Tuning a minibinder against a Salinigranum guanylyltransferase

The surface this binder covers belongs to a probable molybdenum cofactor guanylyltransferase from Salinigranum. It is made mostly of helices and loops, and takes in arginines, an alanine-rich stretch of helix and a loop lined with serine and threonine.

The target's sequence is: MKADTGRAGIVLAGGRSTRFADGDKALAPLGGRPLLTRAVEAVSPVVDEVIVSCRADQRPAFESALAGESVSFVVDPIDGLGPVAGLRTALRETERLTAVVTACDLPLVPSAFLGHLLDRVEQSTTAGVVIRTGGRTQPFPTAVNVRAAAAAATEALDTGGNLRDVVESLAPVVIPERHVAATVGIERLLDVDTRADLARAEEILARGAPRGPADELPPGDGGMRPNSRRS

The starting minibinder, 89 residues long, is: MSEEEEEEEAKELALKKLKFIRGMILEGVKGGMTDAEAEQIAKKLEQIAEENPQFKEIIIERTKEFMKLVDKDSLIYKLLKKFVEELEQ

Computed backbone of the complex, before any changes:
């Protein structure tokens, strides 16, 4: 099928380390909305299909939190084979050609940036695109060729590899840190692990979403554009 | 960087990209390869050949191996065969 984009978005939410003291971190509010909901809403505008990977015990609450969203769920194996198995299951669930993969603990990533990663993998003969921040490549967000990444995940499961091993095995295009800083800003890639990180994310959200240079409108000079920054 | 190091790095990358093609085919066969996937595979293979004219013989050899992984009546087989025939010219 020649879908309009041929793109899937995968949100990995099933890890055991996703809990705050009183509940699932994915459901913690940021600006009044769950982290999971923000991750799905970041991905949705740039893909044709959204898949949320979760544990079986998370699914009822996640379905409730995402009731207004068009998403599919895949459930991690009962024995918890780890995040690579969850990724492979999600990759095999879709018939789309490329995917952007992210996590609910990256709630501030702009949709336009995720679309940029997808553009880059589609234009490349390698099988993935990753970013470098803090002097290191990051496993998320990433964009991948779905079938090649599923094959890499299978190989990693056979050898005991982790998510970083999967992504690095794709010979990815690396978006360097200065490019990330210049386009999206490093703050928008804040990884929310603690309550302090969540408070930091609230401060960043209160300042508003960044605009691309092409979408910037001078005050009082013209019509306001919708707050859409895809492309 | 020496010319030998540059050529070895280019060869390693080309071989890795061909490994990605093999993986795409194997996963596609398992999941029921669509025409869009077959066309994507062929397009990326054409791009690999355009990027690496110096490795033409290796690319042909590996593509013939890929043809053995798929049904001779499939779209992917036809596209791979066409690619090999055009590249051998």
């Amino acid at each position: 099928m020649k879908a309009d984009t041929g793109r899937a978005g995968i949100v990995l939410a099933g890890g055991r380390s996703t809990r705050f003291a009183d509940g699932d971190k994915a459901l913690a509010p940021l600006g009044g909305r769950p982290l999971l909901t923000r991750a799905v809403e970041a991905v949705s505008p740039v893909v044709d299909e959204v898949i949320v990977s979760c544990r079986a015990d998370q699914r009822p609450a996640f379905e409730s939190a995402l009731a207004g969203e068009s998403v599919s769920f895949v459930v991690d194996p009962i024995d918890g084979l780890g995040p690579v198995a969850g990724l492979r299951t999600a990759l095999r669930e879709t018939e789309r050609l490329t995917a952007v993969v992210t996590a609910c603990d990256l709630p501030l990533v702009p949709s336009a940036f995720l679309g940029h990663l997808l553009d880059r993998v589609e234009q490349s003969t390698t099988a993935g695109v990753v970013i470098r921040t803090g002097g290191r490549t990051q496993p998320f967000p990433t964009a991948v060729n779905v079938r090649a990444a599923a094959a890499a995940a299978t190989e990693a499961l056979d050898t005991g590899g982790n998510l970083r091993d999967v992504v690095e095995s794709l010979a990815p295009v690396v978006i360097p840190e200065r490019h990330v800083a210049a386009t999206v800003g490093i703050e928008r890639l804040l990884d929310v692990d603690t309550r302090a990180d969540l408070a930091r994310a609230e401060e960043i959200l209160a300042r508003g979403a960044p605009r691309g240079p092409a979408d910037e409108l001078p005050p009082g000079d013209g019509g306001m554009r919708p707050n859409s920054r895809r492309s | 960087m020496s010319e030998e190091e540059e050529e070895e790095e280019a060869k390693e990358l080309a071989l890795k990209k061909l490994k990605f093609i093999r993986g795409m085919i194997l996963e596609g066969v398992k999941g029921g390869m669509t025409d869009a996937e077959a066309e994507q595979i062929a397009k990326k293979l054409e791009q690999i050949a355009e990027e690496n004219p110096q490795f033409k013989e290796i690319i042909i050899e590996r593509t013939k191996e890929f043809m053995k992984l798929v049904d001779k009546d499939s779209l992917i087989y036809k596209l791979l065969k066409k690619f090999v025939e055009e590249l051998e010219q």

The binder meets this surface with its first two helices. Each variant is made from the current lead and compared with it, beginning with the starting design. All the structures and binding effects here come from computation, not from measurement.

Does the binder hold the target better with E37K? No, it is predicted to bind far worse. Glu37, in the binder's second helix, rests against the target's Leu97 and forms a salt bridge with its Arg147. The lysine variant cannot be placed reliably on the target, but a reasonable inference is that reversing the charge turns attraction to the arginine into repulsion.

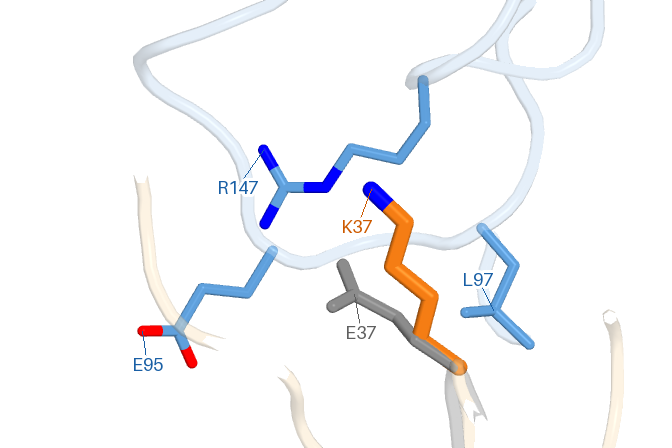
E37K is laid onto the earlier design's pose, with the old side chain gray, the new one orange and the target's Glu95, Leu97 and Arg147 blue. The close-ups each come from a single predicted structure, whose polar contacts are dashed; the text follows the consensus of the predictions, so the two can differ.

Would dropping K30E from the panel mean missing a better binder? Yes, predicted binding is far better, and this variant becomes the current lead. Lys30, in the first helix, holds a positive charge close to the target's Arg92, whereas glutamate makes a salt bridge with it. Replacing repulsion with attraction probably explains the gain, although contacts also shift around the binder's Lys16, Lys17, Phe20 and Ile48.

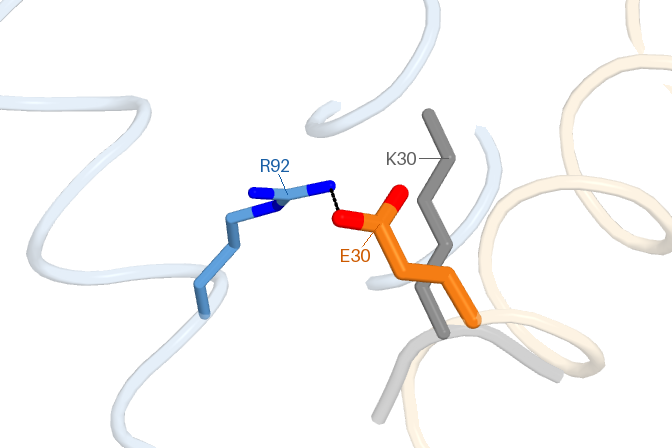
K30E is shown beside the target's Arg92.

What's the likely effect of K17S? A large loss in predicted binding. Lys17, in the first helix, hydrogen-bonds to the target's Thr125 and lies against Ala171. Serine may be too short to reach this part of the surface, though the variant yields no trustworthy bound structure in which to check.

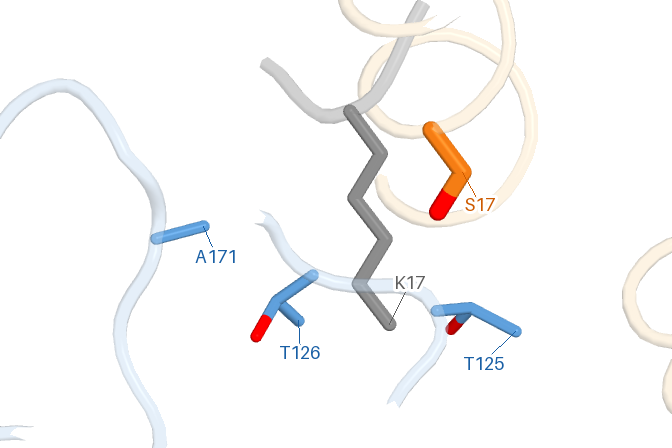
K17S is shown with the target's Thr125, Thr126 and Ala171.

Does K17E, at the same position, improve binding? No, the prediction is far worse, again without a dependable bound arrangement. Glutamate is longer than serine, so reach alone seems an incomplete explanation. Its negative charge may be unwelcome, but the lysine's partners, the target's Thr125 and Ala171, are uncharged and do not show why.

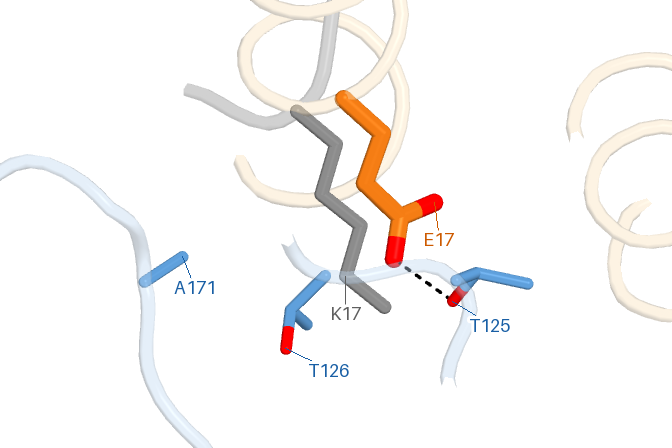
K17E appears near the target's Thr125, Thr126 and Ala171.

Would we miss a better binder by skipping the paired mutations F20N and Q47M? Yes, computed binding improves, and both join the current lead. In the first helix, Asn20 keeps the phenylalanine's contacts with the target's Ala127 and Leu170, gives up Thr126 and Ala148, and adds a hydrogen bond to the Leu170 backbone. In the second helix, Met47 lies against the target's Ser124 as well as Thr125, which glutamine already touched. An amide suits exposed backbone and flexible methionine can mould to a loop, but neither mutation is tested alone, so neither can take the credit.

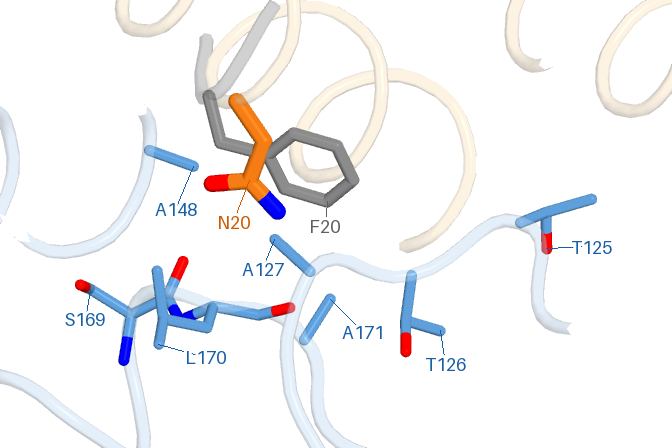
F20N is shown among target residues including Thr126, Ala127, Ala148 and Leu170.

What should we expect from E37Q? Likely no real change in binding, so the current lead keeps Glu37. Glutamine still rests on the target's Leu97 and replaces the salt bridge to Arg147 with a hydrogen bond, while the backbone of the binder's Gly32 also bonds to that arginine. Taken with E37K, this suggests that a neutral polar partner can satisfy Arg147 where a positive one cannot.

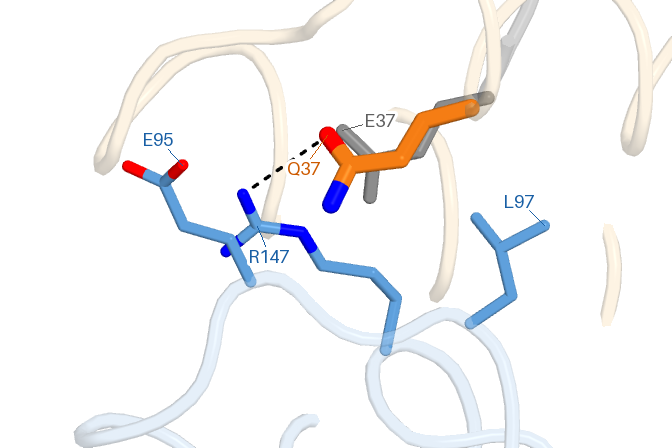
E37Q is drawn with the target's Glu95, Leu97 and Arg147.

Is binding any better with E51F? No, it is predicted to be worse. Glu51, in the second helix, both touches the target's Thr125 and hydrogen-bonds to it. Phenylalanine stays in contact but offers the threonine hydroxyl no comparable partner, which probably accounts for the loss.

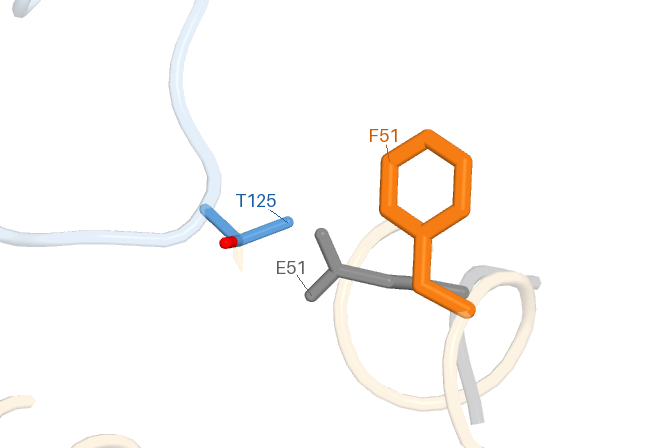
E51F is shown beside the target's Thr125.

Would leaving out E27K cost us a better binder? No, predicted binding falls sharply. Glu27, in the first helix, forms a salt bridge with the target's Arg92 while lying across Arg147, Ala150 and Ala151. Lysine preserves that packing but brings a positive charge up to Arg92, so charge is the likely cause.

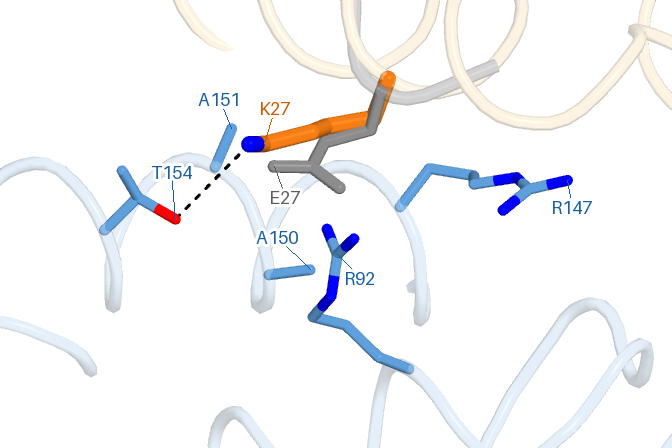
E27K appears with the target's Arg92, Arg147, Ala150, Ala151 and Thr154.

What is A36Q likely to do? Computed binding stays about the same, and the mutation is not kept. Ala36, in the second helix, only grazes the target's Leu97, and glutamine makes fuller contact. Perhaps a polar side chain gains little from leaning on a hydrophobic one.

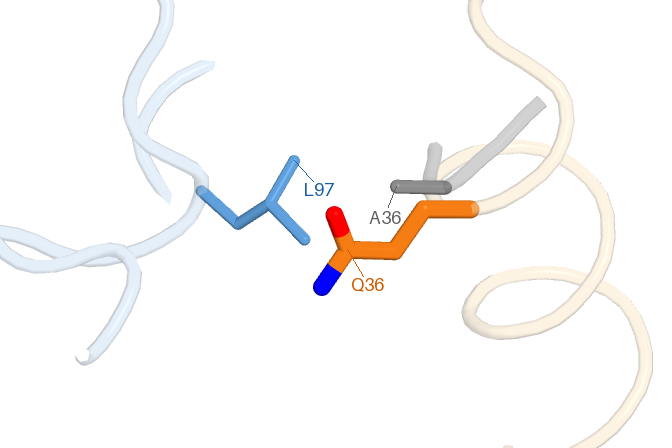
A36Q is shown next to the target's Leu97.

Does the binder do better with N20W? No, its predicted binding is far worse. Tryptophan touches the target's Thr126, Ala127, Ala148 and Leu170, as phenylalanine did, but loses the asparagine's hydrogen bond to the Leu170 backbone. The missing bond and the difficulty of fitting so large a ring may both contribute.

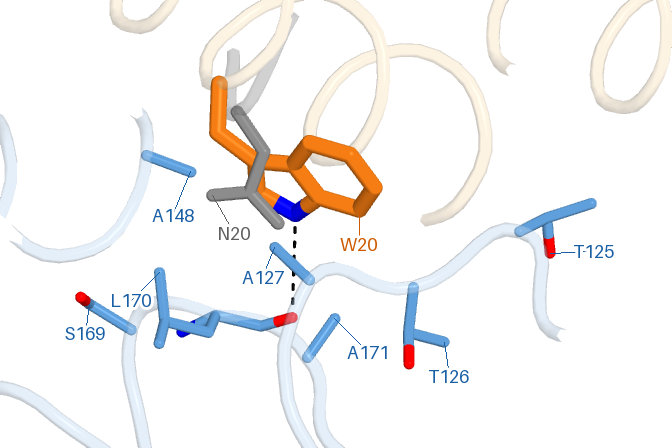
N20W is drawn among target residues including Thr126, Ala127, Ala148 and Leu170.

If we passed over G31F, would we miss an improvement? Yes, it is predicted to bind better and becomes the current lead. Gly31, at the end of the first helix, scarcely reaches the target's Arg147, while phenylalanine settles against Arg92. Aromatic rings pair well with arginine's flat, charged group, which may explain the gain. Nearby, the binder's Gly32 gains a backbone hydrogen bond to Arg147, and its Ala36 closes onto the target's Leu97.

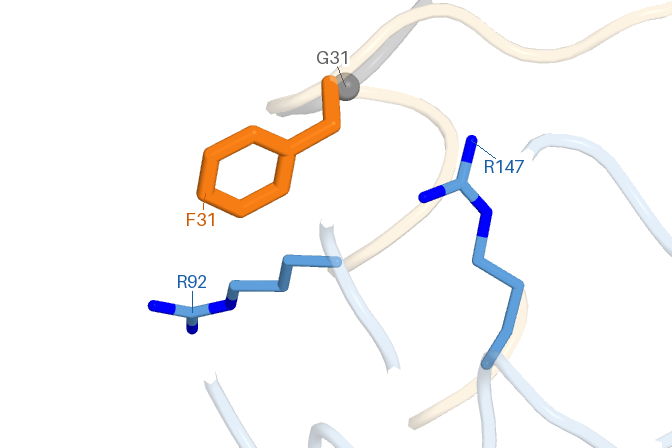
G31F is shown with the target's Arg92 and Arg147.

What's the likely effect of following that with F31T? Likely a loss in binding, so Phe31 stays. Threonine gives up the contact with the target's Arg92 and hydrogen-bonds to Arg147 instead. The binder's Glu30 recovers its salt bridge to Arg92, which is absent in the current lead, and its Lys16 gains contacts with the target's Glu168 and Ser169. These additions apparently do not make up for the ring.

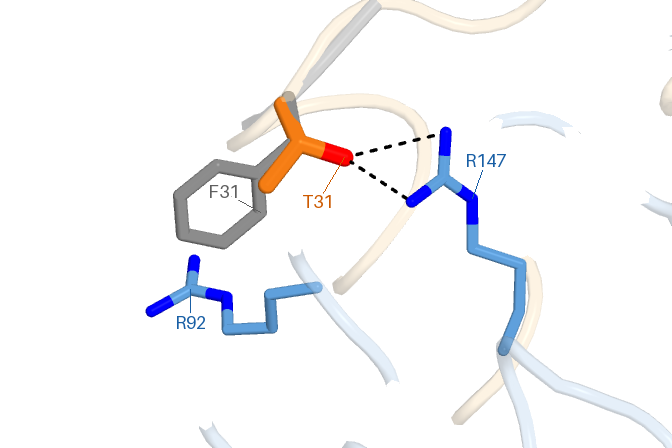
F31T appears beside the target's Arg92 and Arg147.

Does K17N strengthen binding? No, the prediction is about the same, and Lys17 is retained. Asparagine trades the lysine's hydrogen bond and packing at the target's Thr125 for contact with Thr126, and the binder's Lys44 loses a hydrogen bond to the target's Val121 backbone. A positive charge therefore seems dispensable at position 17, though the contacts do not fully explain why asparagine is tolerated when serine and glutamate are not.

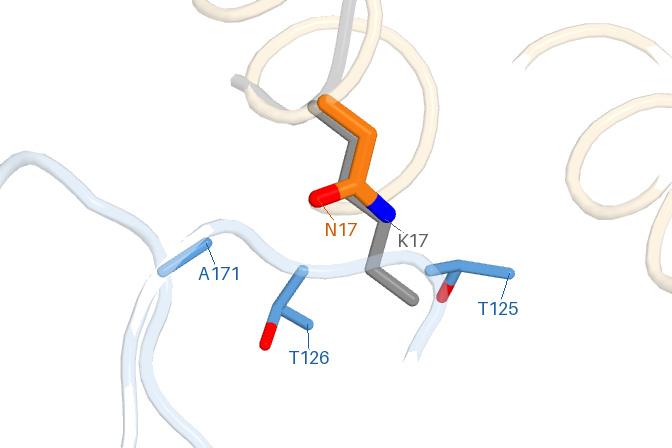
K17N is drawn with the target's Thr125, Thr126 and Ala171.

Would dropping E27Y mean losing a better binder? No, computed binding declines steeply. Tyrosine lies against the target's Arg92, Arg147 and Ala150 but cannot make the glutamate's salt bridge. The binder also loses the Gly32 bond to Arg147 and the Ala36 contact with Leu97. A ring beside Arg92 suits position 31, but at position 27 it seems a poor substitute for negative charge.

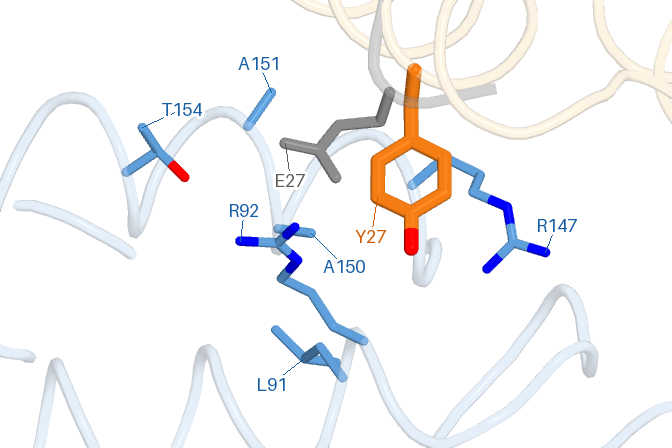
E27Y is shown among target residues including Arg92, Arg147 and Ala150.

How is E27P likely to affect binding? The prediction is a large loss. Proline gives up the salt bridge to the target's Arg92 and the contacts with Ala150 and Ala151, and merely brushes Arg147. It may also distort the first helix, since neighbouring contacts rearrange: the binder's Gly28 and Val29 now reach Arg92, while Phe31 leaves it and Met24 leaves Arg147.

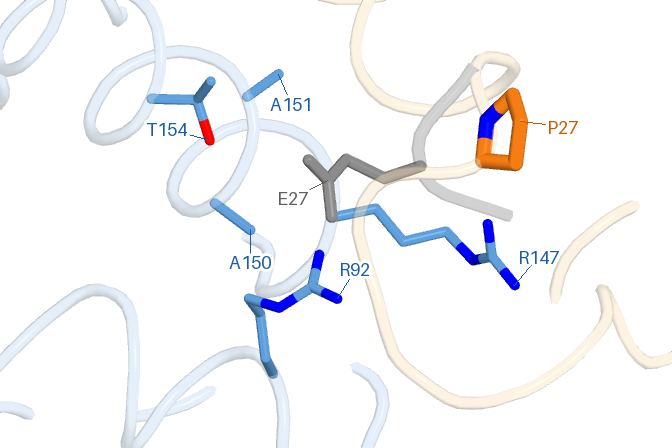
E27P appears with the target's Arg92, Arg147, Ala150, Ala151 and Thr154.

Is the target bound more tightly with G28Q? No, modelled binding is far weaker. Gly28, in the first helix, makes only glancing contact with the target's Arg147. Glutamine presses against that arginine, but the binder's Gly32 loses its hydrogen bond to it, Glu37 loses its packing there, and Ala36 parts from the target's Leu97. Glycine probably leaves room that the arginine needs.

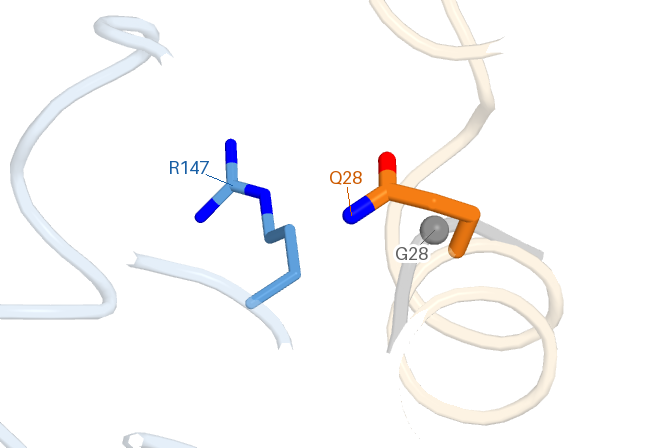
G28Q is shown beside the target's Arg147.

Would we overlook a better binder by setting Q40V aside? No, it is expected to bind about as well, and Gln40 stays. This second-helix glutamine rests on the target's Leu97 and hydrogen-bonds to Asn145. Valine loses the bond and hardly reaches Leu97, and the binder's Ala36 slips off the leucine too, suggesting that these contacts contribute little.

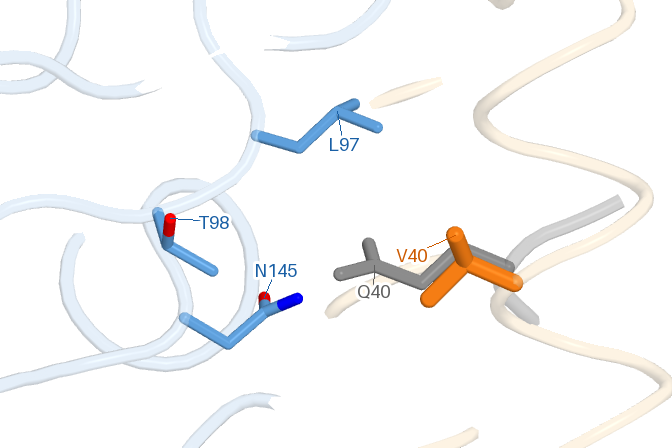
Q40V is drawn with the target's Leu97, Thr98 and Asn145.

What's the likely effect of M24D? A large drop in predicted binding, with no reliable placement on the target. Met24, in the first helix, nestles against the target's Asn145, Arg147 and Ala148. Aspartate is shorter and costly to shield from water, so it probably cannot replace that packing, even with an arginine nearby.

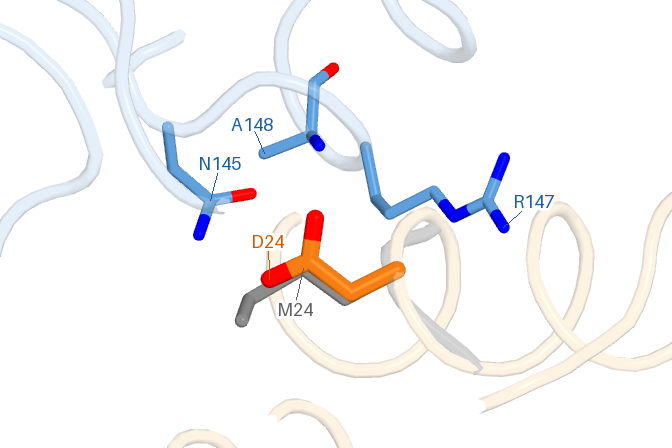
M24D is laid onto the earlier design's pose, beside the target's Asn145, Arg147 and Ala148.

The best design overall carries F20N, K30E, G31F and Q47M. It is predicted to bind far better than the starting design, with a confidently modelled interface.

Its sequence is: MSEEEEEEEAKELALKKLKNIRGMILEGVEFGMTDAEAEQIAKKLEMIAEENPQFKEIIIERTKEFMKLVDKDSLIYKLLKKFVEELEQ

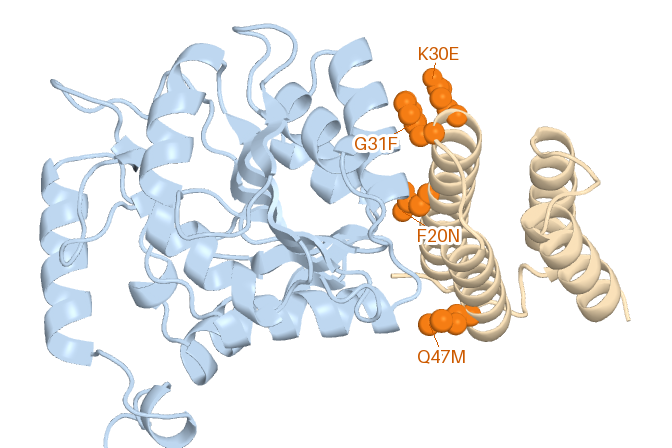
The whole final complex is shown with the target pale blue, the binder pale orange and the side chains that differ from the start as orange spheres.

The predictions favor a binder that accommodates the target's Arg92 and Arg147. On the binder, that means glutamate at 27, glutamate over lysine at 30, phenylalanine at 31, and glutamate or glutamine at 37, with Gly28 leaving space and Met24 supplying nonpolar packing. Glu30 has no salt bridge in the final design, so part of its value may lie in removing a repulsion.

Around the target's Thr125 loop and Leu170, the predictions favor lysine or asparagine at binder position 17, Asn20 together with Met47, and a hydrogen-bonding glutamate at 51. Positions 36 and 40 appear more forgiving. They weigh against lysine facing the arginines, tyrosine or proline at 27, added bulk at 28, aspartate at 24, serine or glutamate at 17, and large rings that displace the hydrogen bonds at 20 and 51.